Student: How does a binder grip a helical surface where greasy side chains lie among lysines and arginines? The target is a CBS domain-containing protein from a Hadesarchaea archaeon, and the binder is a 68-residue minibinder.

Target: MSELSLRLRSRGLHMGIPVKELMSEKVVTVEVDTPLAKVAETMRRRNVGCVVVCERGKPVGVITEWDIMRKVVEKNLEPGRFRARDVMSSPLISVTRGTDVMEALKLMVKRRIRRLPVVEGGRLLGIVTLVDLFSVVQERREMVAEVEKIVGRK

Starting binder: MITPEELAKMSEEEVREYFRKIPKEEADKIFAEVMRVLKSGEGSPSFQRELSIKAIILAELFLDGKYQ

Backbone model:
Amino acid sequence: MSELSLRLRSRGLHMGIPVKELMSEKVVTVEVDTPLAKVAETMRRRNVGCVVVCERGKPVGVITEWDIMRKVVEKNLEPGRFRARDVMSSPLISVTRGTDVMEALKLMVKRRIRRLPVVEGGRLLGIVTLVDLFSVVQERREMVAEVEKIVGRK
Amino acid sequence: MITPEELAKMSEEEVREYFRKIPKEEADKIFAEVMRVLKSGEGSPSFQRELSIKAIILAELFLDGKYQ
């Protein structure tokens, strides 16, 4: 049995990895009262398609570029009348740092979201993306296939 | 080899039946192409969403089915 295979089993997980190993801890945030124009500017300046909305330091929602397009632009509404709280998706859908990658993936698809804040005890710890989580699944499968190939040659 | 476009249009049951019948090596190639399309963002948002749903099914077949 390979060292890799043993390490996977010793973590008590045959098929998953906790999201904390993948999450980005550098999360772009805005406050609930942030004007929509400033939210959009922050997204552009920071080169992100998603921000986490906070109220008194606690994550309460998420805004994506699609939220702005669907909730304001497509409805031909005046952007100047909106703040982050008016556009955000709430209540916040999040996971904890110990959440398994597959569980996070299933949640993202079920809730139709591509990014998932990692929150514990009301604190924002990080964010994970759909593509990053699928990349880990692909890596895990490639590792298992390589081990099986080596073992099967015997 | 089935394309990401064809996969996105299939029902979940059809996906499971298809992947039961093909070689593992072909399934690996299909998953790799699905990942390329998801990373690139090509196609409509609805296509990307449907493809993501099918990618979850493939991931489950690759991981859960082998260790249960």

Tutor: It has to cover the nonpolar patches while accommodating the charges around them. Here the binder's third and fourth helices face the target. All structures and binding effects we discuss are computed estimates, untested by experiment.

Student: Binder Leu38 rests against target Phe134. Is the predicted effect of L38I on affinity positive, negative or null?

Tutor: Positive, so L38I is carried forward. Ile38 still meets Phe134, while the pose shifts and binder Leu63 leaves target Met15. The branched side chain may seat the helix better, though the contacts don't show why.

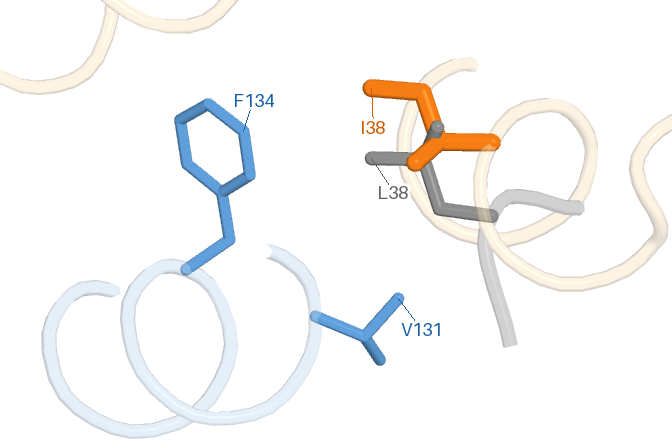
L38I beside target Val131 and Phe134, with the old side chain gray, the new one orange and target residues blue. Each close-up shows one of several predicted models, with close polar atoms joined by dashes; only those that persist from model to model count as bonds in the text.

Student: Binder Gly65 has no lasting contact with the target. What would you anticipate from G65T?

Tutor: Essentially no change in predicted binding, so Gly65 stays. Threonine finds no steady partner either. The pose moves and binder Gln48 gains a hydrogen bond to target Arg114, without evident benefit.

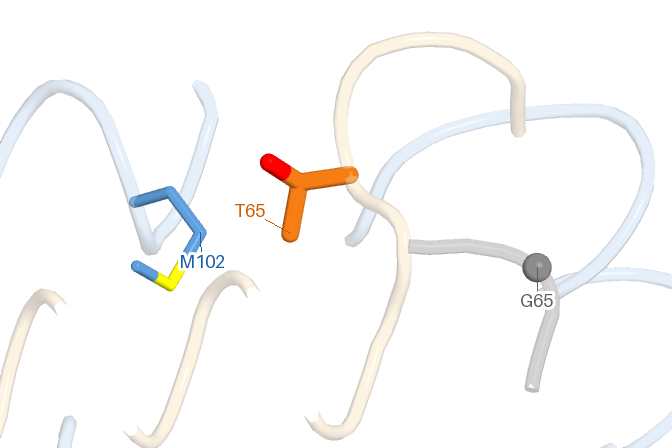
G65T near target Met102, with the old binder laid onto the new pose.

Student: Binder Glu60 lies against target Lys106 and forms a salt bridge with it. Where does E60R stand relative to the best design so far?

Tutor: Far behind in predicted binding, with no reliable pose. Arginine would put a positive charge beside the lysine, probably turning attraction into repulsion.

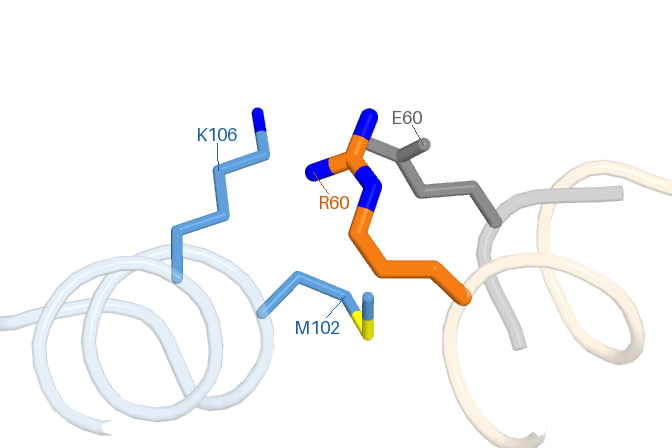
E60R with target Met102 and Lys106.

Student: Binder Arg49 hydrogen-bonds to the backbone of target Val109 and leans on target Arg112, despite their like charges. Tell me what R49K does to affinity.

Tutor: It lowers predicted affinity. Lysine remains against Arg112 but loses the hydrogen bond. It seems to keep the cost of neighboring positive charges without the reach of arginine's guanidinium group.

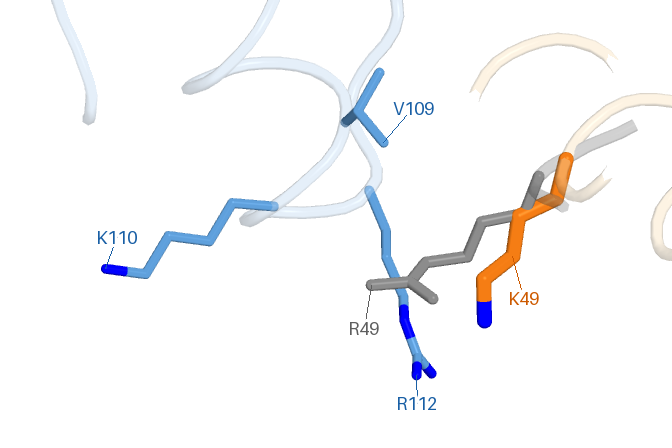
R49K with target Val109, Lys110 and Arg112.

Student: Suppose R49K comes with A59S, where binder Ala59 touches target Met102 and Val137. Is the effect positive, negative or null?

Tutor: Negative in the prediction. Lys49 lacks both the backbone bond and the packing on Arg112, and Ser59 keeps Met102 but loses Val137. Since R49K alone already does worse, we can't assign serine any blame.

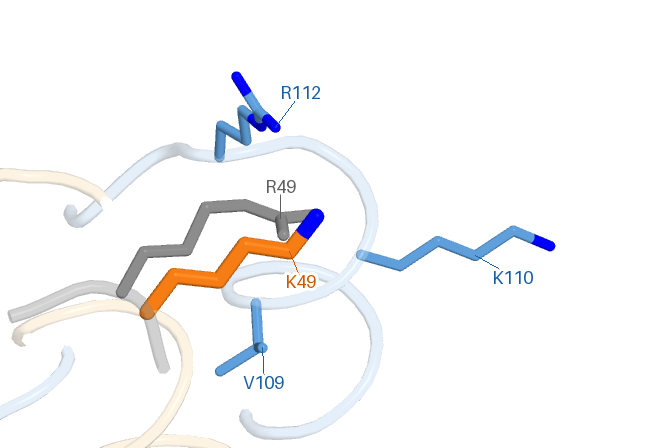
R49K from the paired variant, with target Val109, Lys110 and Arg112.

Student: Binder Asp28 forms a salt bridge with target Arg141, and binder Met35 covers target Phe134. What would you expect from D28N with M35E?

Tutor: A large predicted decline, and the pose becomes uncertain. Asparagine removes a complementary charge, while glutamate brings a charge to an aromatic surface. Either or both could be responsible.

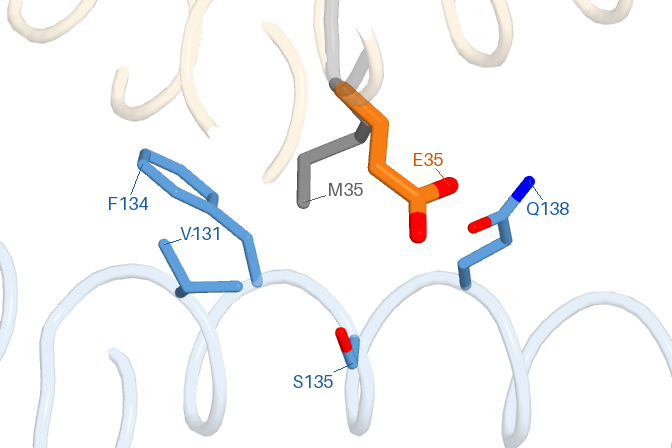
M35E with target Val131, Phe134, Ser135 and Gln138, the variant laid onto the earlier design's pose.

Student: Back at binder Glu60, the partner of target Lys106, where does E60D stand?

Tutor: Behind the best design so far in predicted binding. Asp60 only grazes target His14 and Met102, and the salt bridge is gone. The charge is the same, but a side chain one carbon shorter apparently cannot deliver it.

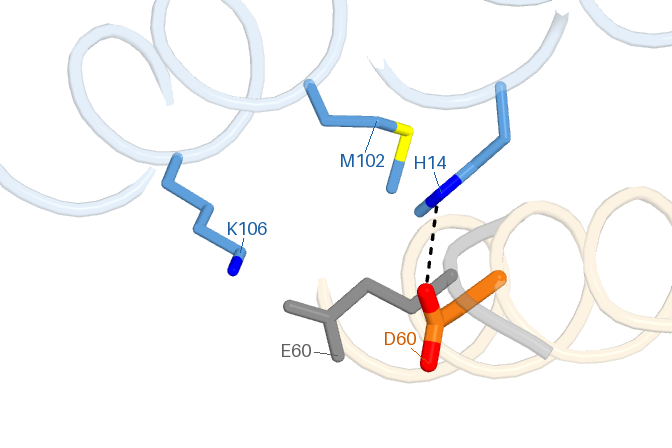
E60D with target His14, Met102 and Lys106.

Student: Binder Ala59 touches target Met102 and Val137, while Gly65 has no steady partner. Tell me what A59E with G65K does.

Tutor: It raises predicted affinity greatly, and both edits are carried forward. Glu59 keeps alanine's contacts and adds salt bridges to target Arg140 and Arg141, whereas Lys65 makes no lasting contact. The pose shifts: binder Phe31, Lys39 and Phe62 gain target Val137, Ser135 and Val144, respectively, and binder Leu63 leaves Met102. Glutamate plausibly suits this spot, with its carbon stem on nonpolar residues and its tip among arginines. Still, neither edit appears alone, and replacing glycine could also steady the helix.

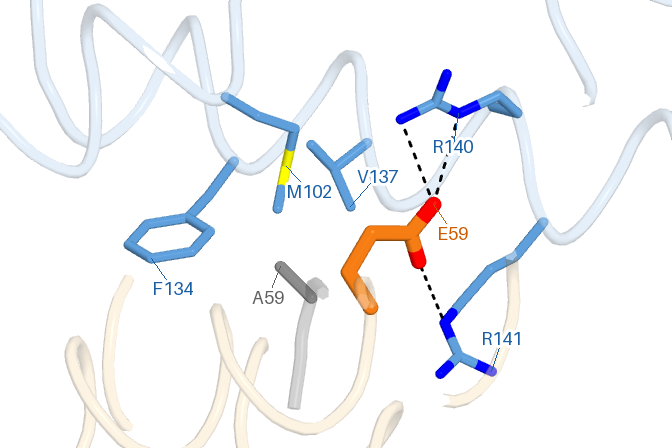
A59E with target Met102, Phe134, Val137, Arg140 and Arg141.

Student: Binder Met35 now touches target Phe134 and Gln138, and binder Lys39 touches Ser135 and hydrogen-bonds to Gln138. Is M35Q with K39T positive, negative or null?

Tutor: Strongly negative by prediction, with no dependable pose. Glutamine makes the cover over Phe134 more polar, and threonine is probably too short to reach Gln138. Their shares can't be separated.

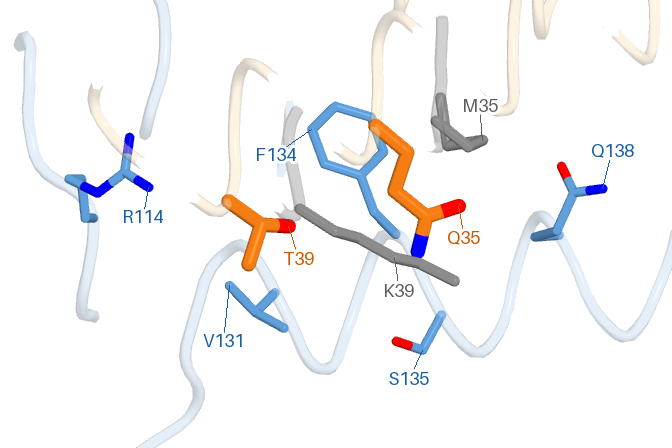
M35Q and K39T with target Arg114, Val131, Phe134, Ser135 and Gln138.

Student: What would you anticipate from D28E alone, at the binder's salt bridge to target Arg141?

Tutor: A steep decline in predicted binding. Glu28 holds no steady contact. Binder Phe31 also loses target Val137, Met35 loses Gln138, and Lys39 trades Ser135 for Val131. The extra length seems to misplace the charge and disturb the third helix's fit.

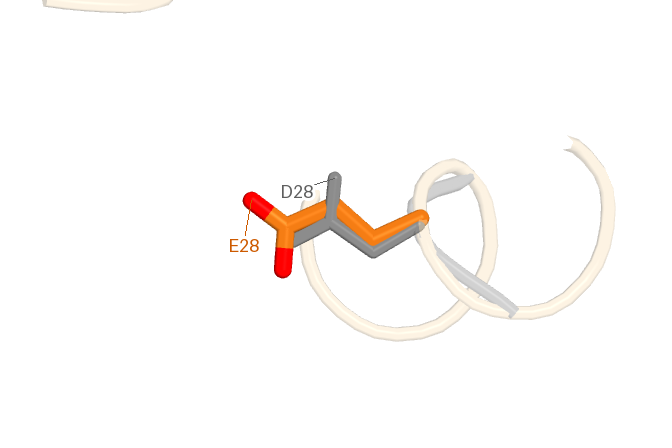
D28E, with the old binder laid onto the new pose and no target residue close enough to be drawn.

Student: Binder Glu60 still pairs with target Lys106. With Glu59 now beside it, where does E60R stand?

Tutor: Far behind again in the prediction, and without a trustworthy pose. The neighboring salt bridges apparently cannot offset a positive charge facing Lys106.

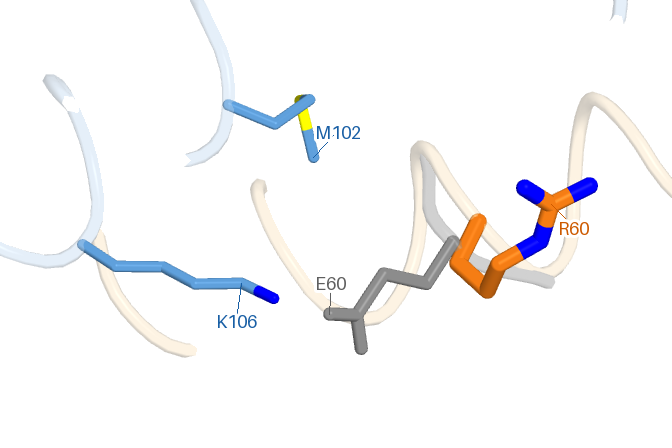
E60R with target Met102 and Lys106, the variant laid onto the earlier design's pose.

Student: Binder Glu59 touches target Met102 and Val137 and pairs with Arg140 and Arg141. Tell me what E59D does.

Tutor: It lowers predicted affinity. Aspartate keeps the salt bridges and Val137 but loses Met102. Elsewhere, binder Phe31 leaves Val137 and binder Tyr67 leaves target Leu13. That suggests glutamate's longer stem contributes along with its charge.

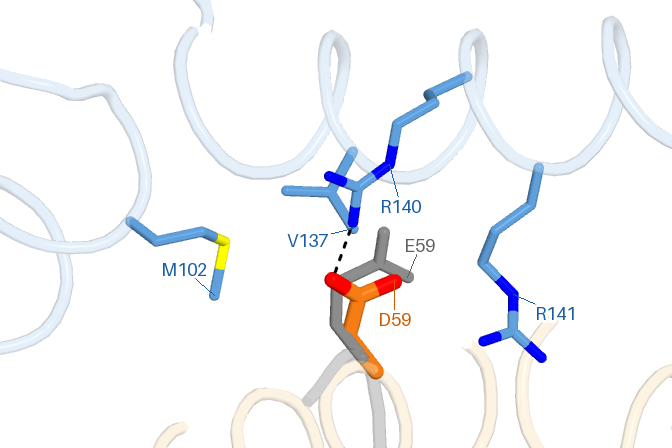
E59D with target Met102, Val137, Arg140 and Arg141.

Student: And if E60I replaces the binder's partner for target Lys106, is the effect positive, negative or null?

Tutor: Sharply negative, as modeled, with no convincing pose. Isoleucine cannot form the salt bridge. Together with arginine and aspartate, it suggests that this position needs both negative charge and reach.

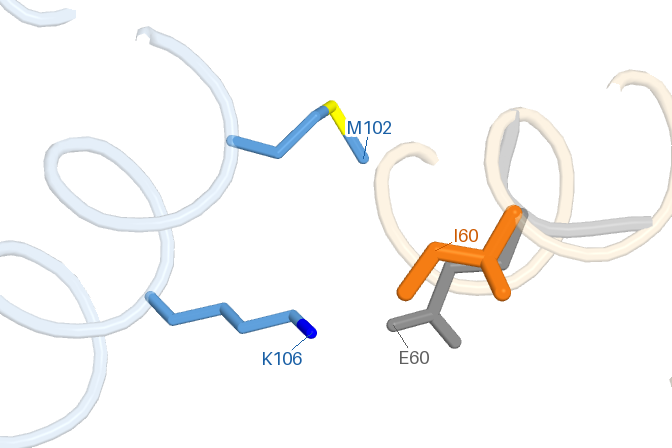
E60I with target Met102 and Lys106, the variant laid onto the earlier design's pose.

Student: Binder Met35 lies on target Phe134 and Gln138. What would you expect from M35F?

Tutor: An improvement in predicted binding, so M35F is carried forward. Phe35 keeps those contacts and adds target Ser135. Binder Lys39 moves to Val131, giving up Ser135 and its hydrogen bond to Gln138, and Tyr67 leaves target Leu13. A broad, rigid ring probably covers this patch better than flexible methionine.

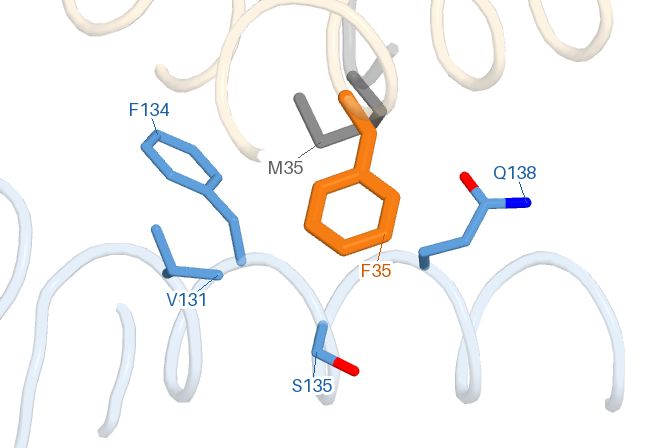
M35F with target Val131, Phe134, Ser135 and Gln138.

Student: With binder Phe35 against target Phe134, Ser135 and Gln138, where does F35W stand?

Tutor: Far behind the best design so far in predicted binding. Tryptophan touches the same residues plus Val131, but binder Lys39 loses Val131 and Arg49 loses its packing on target Val109. The larger ring may crowd its neighbors and unsettle the fit.

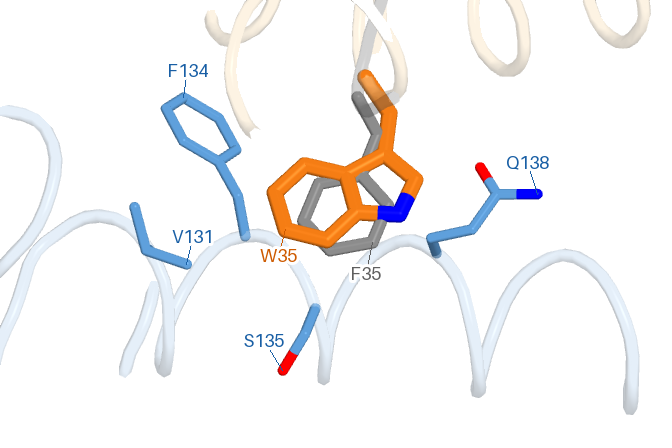
F35W with target Val131, Phe134, Ser135 and Gln138.

Student: Binder Lys24 forms a salt bridge with target Glu148, and binder Phe31 lies across Val137, Gln138 and Arg141. Tell me what K24L with F31L does.

Tutor: It lowers predicted affinity greatly. Leu24 has no steady partner, and Leu31 retains only Arg141. Binder Arg49 and Phe62 also lose their packing on target Val109 and Val144, respectively. The lost charge pair, the reduced coverage or both could explain it.

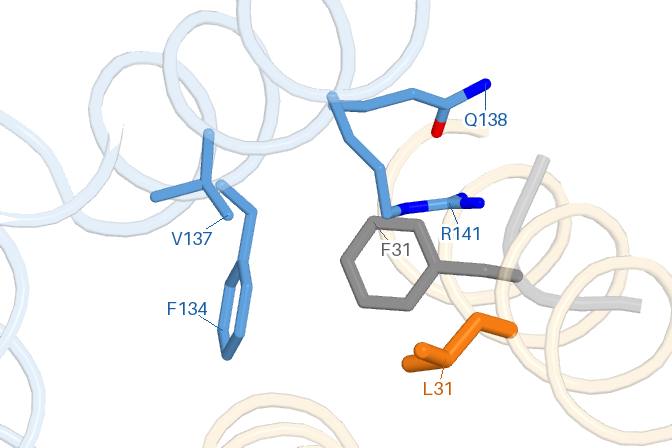
F31L with target Phe134, Val137, Gln138 and Arg141.

Student: Which design comes out best overall?

Tutor: The one carrying M35F, L38I, A59E and G65K. It is predicted to bind far better than the start, and its modeled interface is confident.

Final binder: MITPEELAKMSEEEVREYFRKIPKEEADKIFAEVFRVIKSGEGSPSFQRELSIKAIILEELFLDKKYQ

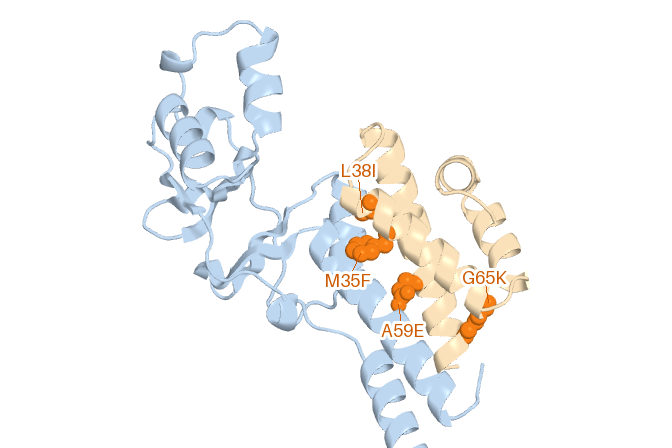
The final complex, with the target pale blue, the binder pale orange and side chains that differ from the start as orange spheres.

Student: So what does this target want from a binder?

Tutor: The predictions favor nonpolar cover around target Phe134, with phenylalanine at binder position 35 and isoleucine at 38. Binder Ile56 also spans Leu105, Val109 and Phe134, though it is never varied.

Around that patch, they favor acids of the proper length: binder Asp28 for target Arg141, Glu59 for Arg140 and Arg141, and Glu60 for Lys106. Binder Arg49 is preferred to lysine at the backbone of Val109. Binder Lys24, Phe31 and Lys39 look worth keeping, though that evidence comes only from paired edits, and position 65 shows no steady contact.

They disfavor a positive or nonpolar residue at 60, swaps between aspartate and glutamate at 28, 59 or 60, tryptophan at 35 and, less certainly, polar residues there. Keeping a charge or adding a contact is not enough unless the side chain also fits.